The target is a protein of the RidA/YER057c/UK114 family. Its site is a patch of helices and adjoining loops, approached here by a 69-residue minibinder with two helices.

Target sequence: MNIQRMQTNDRLSGAVSFGELVFLSGQVPTNRSLDVAGQTIEVLAKIDSLLAEAGSDRNRLLSAQIWLKNIEQDFAAMNQEWINWLPQDCAPARATVEARLASGDVLVEIMVIAARAS

Starting binder sequence: MTKEERKKLKEIVKALMTLSYEIARAKIKLYSPNEKNAEIVKEVYDKHFELMVIFVKIYDILEEMDKQQ

Predicted starting complex, target first:
């Protein structure tokens, strides 16, 4: 079996591995009273946890998609926390765009693809 | 543990996330940017990030218990 699913419910899996690739679902903050920097830190912590469960880590990112509710307002603060979180020389391919997110108090959502540590 | 008790614990975890973030931000503001202080600021950031990971894990446990109810 070449596909493994982690943190699965009726609608999605938090992480799916296929061979050497790991796909995370878009991660959103639970504590939505924080500003975008705080929400980004929580989202990145969730990503760390899921990557570790899937046998990967932030040194192995391949691709990242970032959605911001208010890109003009929030890009710099989100980006600073992203930079703080990344290991040296490990930046993935990345796109950042503005979008209406699932809840009005969600300011950021991040979805990553990574390589497994095998 | 009841569903209501788990709901109260989830709110406490969110409050801890908020307090940890605010303390880290306040502490970083106390240091002027320079090479010596950059190391201290990074250590504060890294410790706060470690706390956030812990809080995320606690919240996940409470969510998993809800699915088993």
């Amino acid at each position: 079996m070449n596909i493994q699913r982690m943190q699965t419910n009726d609608r999605l899996s938090g992480a799916v591995s296929f061979g050497e690739l790991v796909f995370l679902s878009g991660q959103v903050p639970t504590n939505r009273s924080l500003d975008v920097a705080g929400q980004t830190i929580e989202v990145l912590a969730k990503i760390d946890s899921l990557l570790a469960e899937a046998g990967s880590d932030r040194n192995r990112l391949l691709s990242a998609q970032i959605w911001l509710k208010n890109i003009e307002q929030d890009f710099a603060a989100m980006n600073q926390e992203w930079i703080n979180w990344l290991p040296q020389d490990c930046a993935p391919a990345r796109a950042t765009v503005e979008a209406r997110l699932a809840s009005g108090d969600v300011l950021v959502e991040i979805m990553v693809i990574a390589a497994r540590a095998s | 543990m009841t569903k209501e008790e788990r709901k109260k614990l989830k709110e406490i975890v969110k409050a801890l996330m908020t307090l940890s973030y605010e303390i880290a931000r306040a502490k970083i503001k106390l240091y002027s940017p320079n090479e010596k202080n950059a190391e201290i600021v990074k250590e504060v950031y890294d410790k706060h990030f470690e706390l956030m990971v812990i809080f995320v894990k606690i919240y996940d446990i409470l969510e998993e218990m809800d699915k088993q109810q």

The binder's first helix lies along the target loop from Thr30 to Asp35 and reaches the helix that follows. Its second helix covers target Ile41, Leu44, Ala45 and Trp85, a hydrophobic patch near the charged Glu42 and Lys46. Nothing was measured at the bench: every structure is computed, and every effect is judged from the modelled interface. All substitutions are in the binder, and each trial is built on and compared with the running best, initially the starting design.

Problem: What happens when p.Tyr21Asn in the first helix is combined with p.His48Trp in the second?

Solution: The pair is expected to reduce affinity. Binder Tyr21 lies against target Asp35, Ala37, Gly38 and Ile41, hydrogen bonding to Asp35 and the Gly38 backbone, while binder His48 also meets Ile41. The variant cannot be placed reliably, so its contacts are unknown and neither substitution can be singled out.

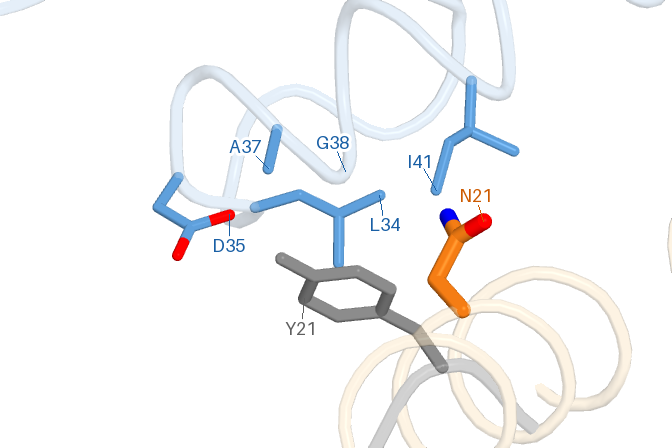
Binder p.Tyr21Asn is shown near target Asp35, Gly38 and Ile41, with the old side chain gray, the new one orange and target residues blue. Each close-up shows one of several predicted models, with close polar atoms joined by dashes; the description keeps to bonds found in a majority of the models.

Problem: How does the design respond to p.Pro33Lys in the first helix with p.Asp60Asn in the second?

Solution: The calculation strongly favors the pair, which becomes the running best. The contacts do not explain why: binder position 33 has no stable partner before or after, and position 60 only grazes target Gln7 in both forms. An effect on the binder's fold or overall charge is possible.

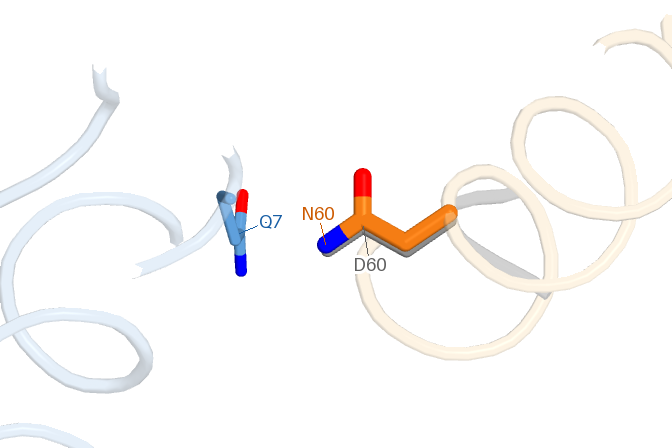
Binder p.Asp60Asn is shown beside target Gln7.

Problem: What follows from p.Phe49Met and p.Val56Leu, both in the second helix?

Solution: Together they are expected to reduce affinity greatly. Binder Phe49 spans target Ile41, Leu44, Ala45, Asp48 and Trp85, whereas methionine reaches only Ala45. Binder Leu56 keeps target Lys46 and adds Glu42 and Ala45. Losing the ring's broad hydrophobic coverage is a plausible cause, though the two changes are not separated.

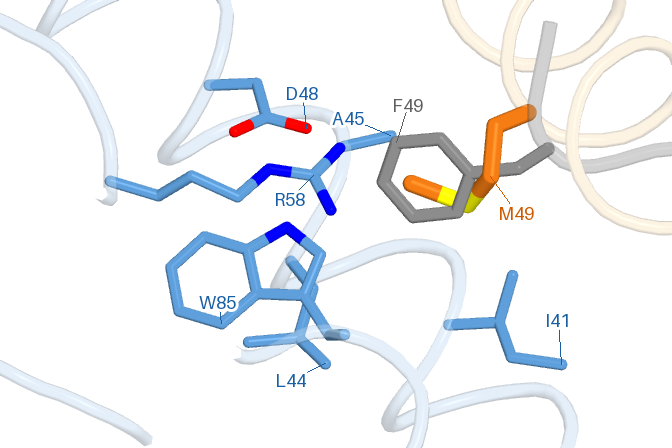
Binder p.Phe49Met is shown with target Ile41, Leu44, Ala45 and Trp85.

Problem: What do p.Lys14Asn and p.Tyr21Asn do in the first helix?

Solution: They are strongly disfavored by the calculation. Binder position 14 keeps its backbone hydrogen bond to target Asn31 but loses Thr30. Binder Asn21 merely brushes the surface that tyrosine covers and makes neither of its hydrogen bonds, suggesting that a small amide cannot fill this space.

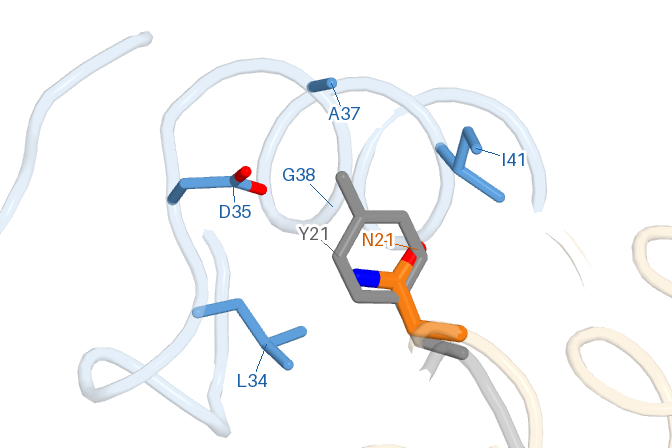
Binder p.Tyr21Asn appears among target Leu34, Asp35, Gly38 and Ile41.

Problem: How does p.Thr18Asn, in the middle of the first helix, fare alone?

Solution: It is expected to reduce affinity sharply. Binder Thr18 hydrogen bonds to target Asn31 and rests against Leu34. Asparagine bonds to both Asn31 and Ser33 of the target but gives up Leu34. The extra polar contact apparently does not repay the lost nonpolar one.

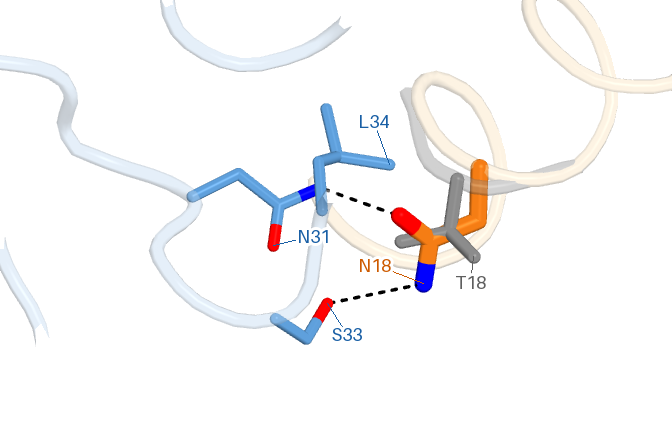
Binder p.Thr18Asn is shown with target Asn31, Ser33 and Leu34.

Problem: What about p.Thr18His together with p.Tyr59Asn, late in the second helix?

Solution: This pair is disfavored by the calculation. Histidine keeps target Leu34 but loses the bond to Asn31, and binder Asn59 scarcely reaches target Thr30, where tyrosine rests. Either loss could matter, despite a new contact between binder Val56 and target Ala45.

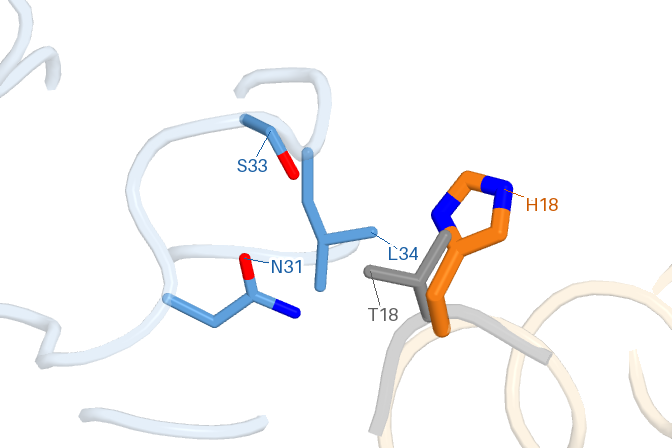
Binder p.Thr18His is shown beside target Asn31, Ser33 and Leu34.

Problem: What is the effect of p.Met17Gln in the first helix?

Solution: It is expected to enhance affinity and joins the running best. Methionine simply lies against target Asn31 and Glu42, while glutamine hydrogen bonds to both. An amide of similar length seems better matched to these polar partners. Nearby, binder Val56 replaces Val53 against target Ala45.

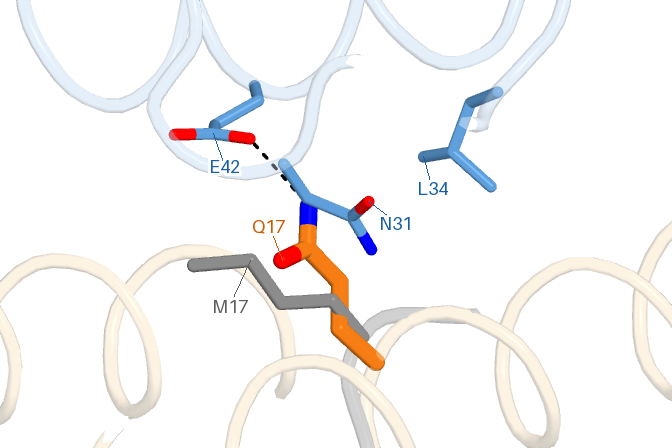
Binder p.Met17Gln is shown with target Asn31, Leu34 and Glu42.

Problem: How do p.Thr18Ser and p.Phe49Ile, one in each helix, compare with the running best?

Solution: The calculation disfavors them. Serine keeps the bond to target Asn31 but, lacking threonine's methyl group, loses Leu34. Isoleucine holds target Ile41, Ala45 and Trp85 but misses Leu44. Binder Gln17 also loses both hydrogen bonds, so the cost may be spread over several positions.

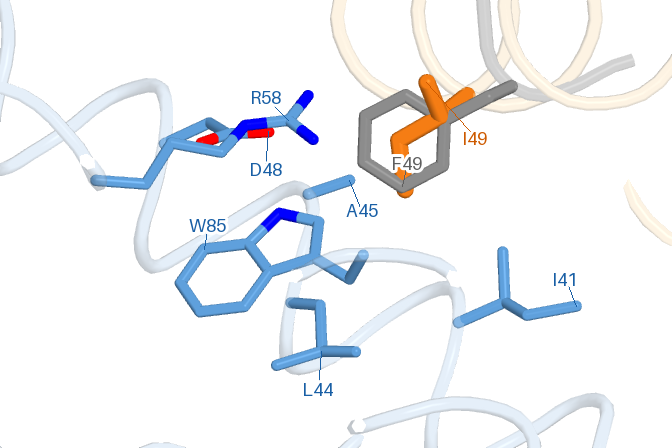
Binder p.Phe49Ile appears with target Ile41, Leu44, Ala45 and Trp85.

Problem: What comes of p.Tyr45Arg and p.Met52Phe in the second helix?

Solution: The pair is expected to enhance affinity, and both are carried forward. Binder Arg45 lies against target Asn84, as tyrosine does. Binder Phe52 keeps target Ile41 and Glu42 and trades Ala45 for Leu34, while binder Tyr21 shifts from target Ala37 to Leu34. Two rings around Leu34 and Ile41 may form a tighter hydrophobic cluster, but the arginine could also contribute.

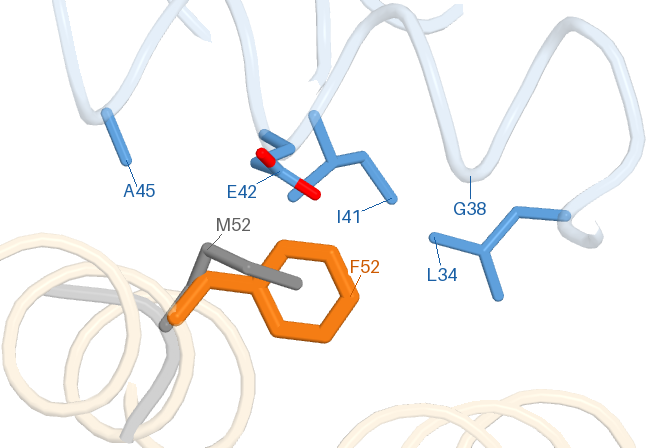
Binder p.Met52Phe is shown among target Leu34, Ile41, Glu42 and Ala45.

Problem: What does p.Tyr59Val do on its own?

Solution: It is expected to reduce affinity. Binder Tyr59 reaches target Thr30, whereas valine finds no lasting partner, probably because it is too short. Binder Gln17 also loses its bond to target Glu42 and its packing against Asn31, so the ring may help support that neighboring arrangement.

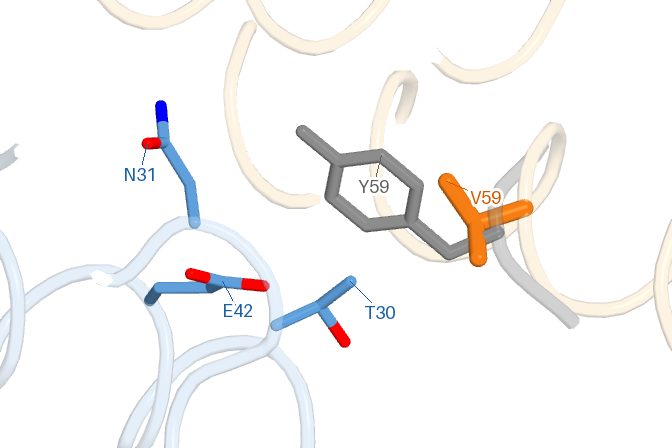
Binder p.Tyr59Val is shown with target Thr30, Asn31 and Glu42.

Problem: How does the interface take p.Val56Glu in the second helix?

Solution: The substitution is disfavored by the calculation. Glutamate keeps valine's contacts with target Ala45 and Lys46, but brings a negative charge close to target Glu42, which loses its bond to binder Gln17. Repulsion likely outweighs any attraction to the lysine.

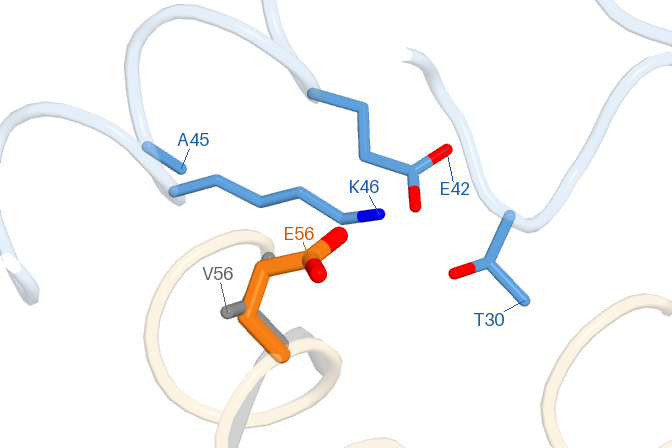
Binder p.Val56Glu appears beside target Glu42, Ala45 and Lys46.

Problem: What happens with p.Arg25Met in the first helix?

Solution: Predicted affinity is essentially unchanged, and the running best keeps arginine. Binder Arg25 forms a salt bridge with target Asp35, while methionine makes no persistent contact. The bridge seems to add little, as often happens when water competes for surface charges.

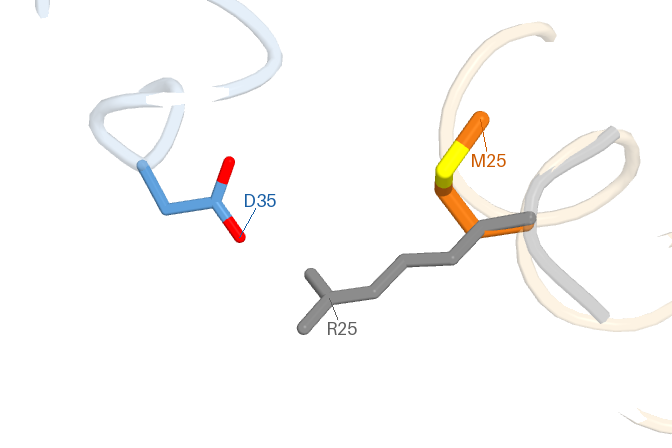
Binder p.Arg25Met is shown with target Asp35.

Problem: What results from combining p.Thr18Leu with p.Tyr59Arg?

Solution: The combination is expected to reduce affinity greatly. Leucine loses the bond to target Asn31 and only skims Leu34. Arginine keeps target Thr30 and gains a salt bridge to Glu42, but sits near the positive Lys46. Poor fit at the loop, repulsion or both could be responsible.

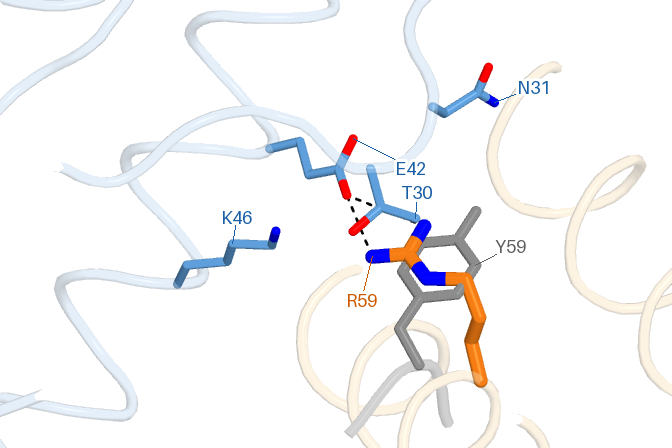
Binder p.Tyr59Arg is shown among target Thr30, Glu42 and Lys46.

Problem: How do p.Gln17Arg and p.Arg45Glu fare together?

Solution: The calculation strongly disfavors them. In the running best, binder Gln17 bonds to target Asn31 and Glu42, and binder Arg45 meets target Asn84. One might imagine the new arginine pairing with Glu42, but the variant has no dependable modelled position, so its contacts cannot explain the result.

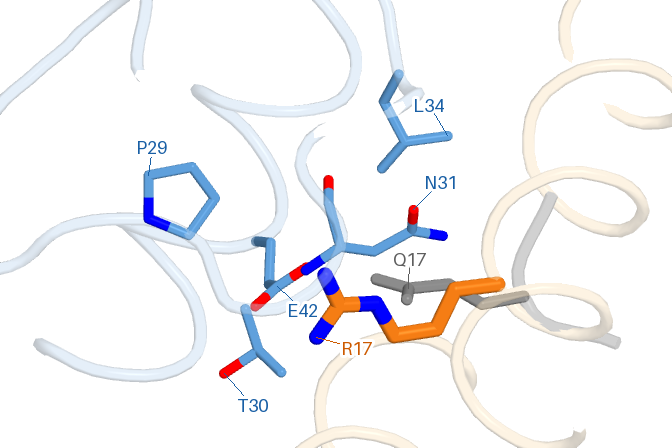
Binder p.Gln17Arg, with the variant laid onto the earlier design's pose, is shown near target Asn31, Leu34 and Glu42.

Problem: What about p.Thr18Met with p.Lys67Asn, near the binder's C terminus?

Solution: The calculation is indifferent, and neither is kept. Methionine loses the bond to target Asn31 but lies against Ser33 and Leu34, while binder position 67 loses only faint contacts with target Thr8 and Asn9. This suggests that good packing at binder position 18 can stand in for the hydrogen bond.

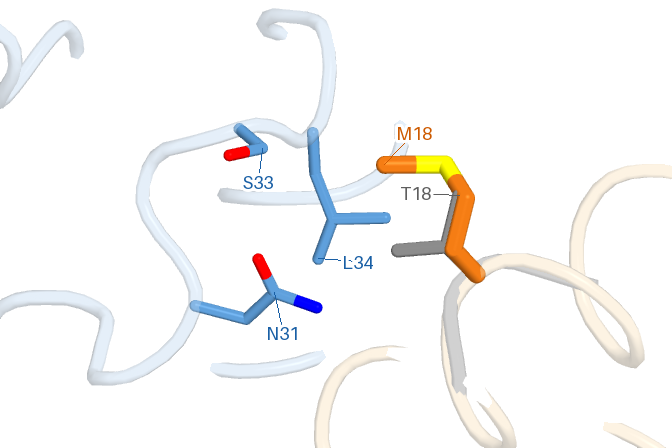
Binder p.Thr18Met appears with target Asn31, Ser33 and Leu34.

Problem: What happens when p.Lys33Pro and p.Arg45Tyr restore two starting residues?

Solution: The pair is expected to reduce affinity steeply. Binder Tyr45 keeps target Asn84 and even adds a hydrogen bond to Glu81, and binder position 33 still has no stable partner, so the contacts offer no explanation. Both trials at position 33 strongly favor the design with lysine, perhaps because proline restricts the backbone, but each includes a second substitution.

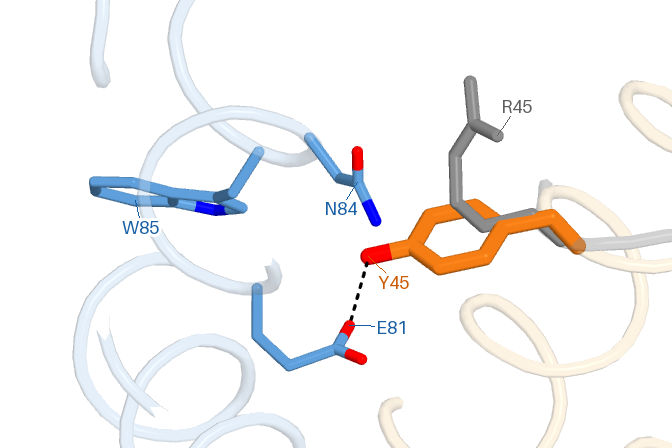
Binder p.Arg45Tyr is shown beside target Glu81, Asn84 and Trp85.

Problem: What is the effect of p.Tyr21Lys alone?

Solution: It is heavily disfavored by the calculation. Binder Tyr21 covers target Leu34, Asp35, Gly38 and Ile41, whereas the lysine variant yields no trustworthy arrangement. A flexible, charged chain presumably cannot replace a flat ring over the surface that glycine leaves open, even with Asp35 nearby.

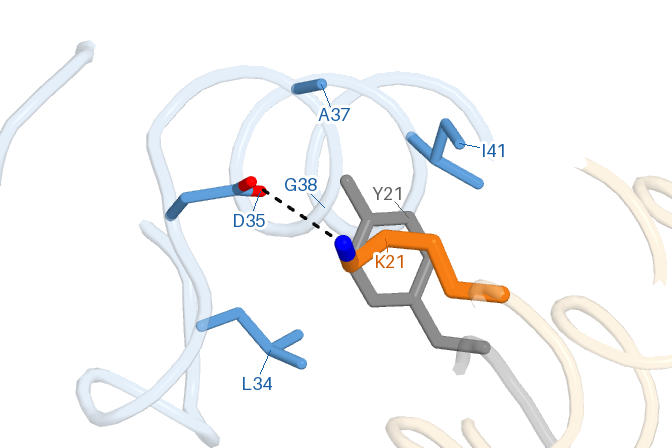
Binder p.Tyr21Lys is shown with target Leu34, Asp35, Gly38 and Ile41.

Problem: How does the design respond to p.Gln17Phe and p.Val56Tyr?

Solution: These are expected to reduce affinity by a wide margin. Phenylalanine cannot make glutamine's bonds to target Asn31 and Glu42, and tyrosine may crowd the space valine occupies by target Ala45 and Lys46. Both ideas are inferences, since the variant's placement is uncertain.

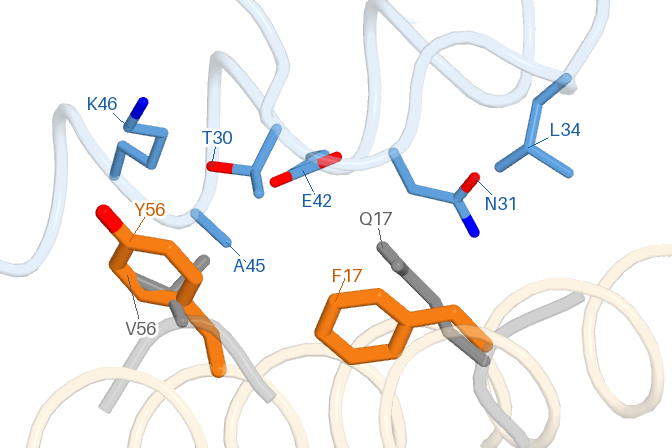
Binder p.Val56Tyr and p.Gln17Phe are shown with target Asn31, Glu42, Ala45 and Lys46.

Problem: What does p.Tyr21Phe do?

Solution: Expected affinity stays about level, and tyrosine is retained. Phenylalanine loses the hydrogen bonds to target Asp35 and the Gly38 backbone, yet covers the same residues plus Ala37. Set beside the asparagine and lysine variants, this suggests that the ring matters much more than its hydroxyl.

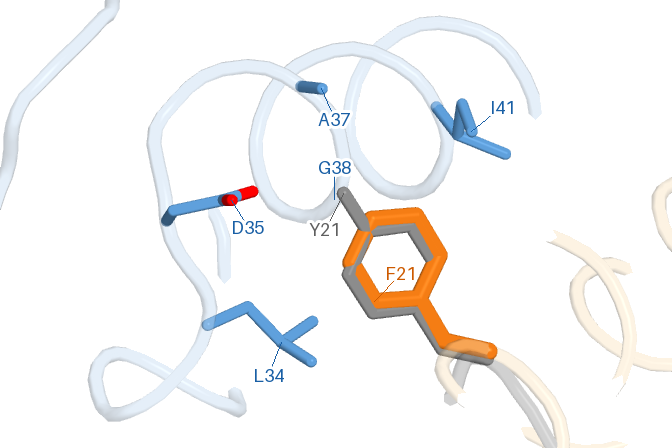
Binder p.Tyr21Phe appears among target Leu34, Asp35, Ala37, Gly38 and Ile41.

The overall best design carries p.Met17Gln, p.Pro33Lys, p.Tyr45Arg, p.Met52Phe and p.Asp60Asn. The calculation strongly favors it over the start and models its interface with confidence.

Final binder sequence: MTKEERKKLKEIVKALQTLSYEIARAKIKLYSKNEKNAEIVKEVRDKHFELFVIFVKIYNILEEMDKQQ

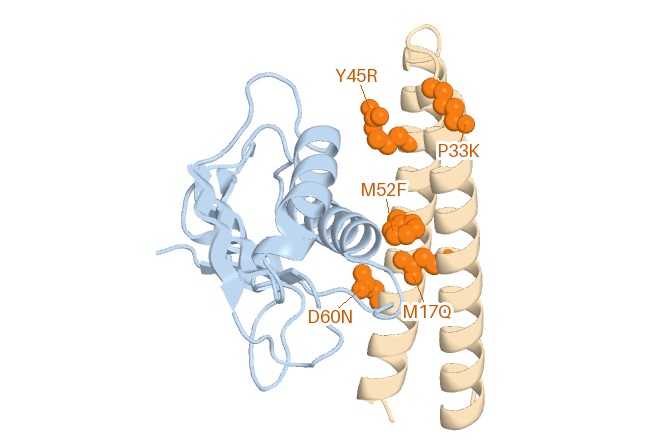
The final complex is shown with the target pale blue, the binder pale orange and the side chains that differ from the start as orange spheres.

Against this target, the predictions favor an aromatic center: tyrosine or phenylalanine at binder position 21 over target Gly38 and, on the evidence of paired substitutions, phenylalanines at binder positions 49 and 52 covering target Leu34, Ile41, Leu44 and Trp85. Around that center they favor binder Gln17 bonding to target Asn31 and Glu42, threonine or methionine at binder position 18 against target Leu34, a compact, uncharged binder Val56, and binder Tyr59 reaching target Thr30. Binder Lys33, Arg45 and Asn60 belong to favored combinations, although their separate roles are unresolved.

The predictions argue against losing the ring at binder position 21, putting asparagine at 18, shortening 59, or placing a negative charge at 56 beside target Glu42. More tentatively, they discourage smaller side chains at binder position 49 and proline at 33. The binder's Arg25 salt bridge and Tyr21 hydroxyl each appear dispensable.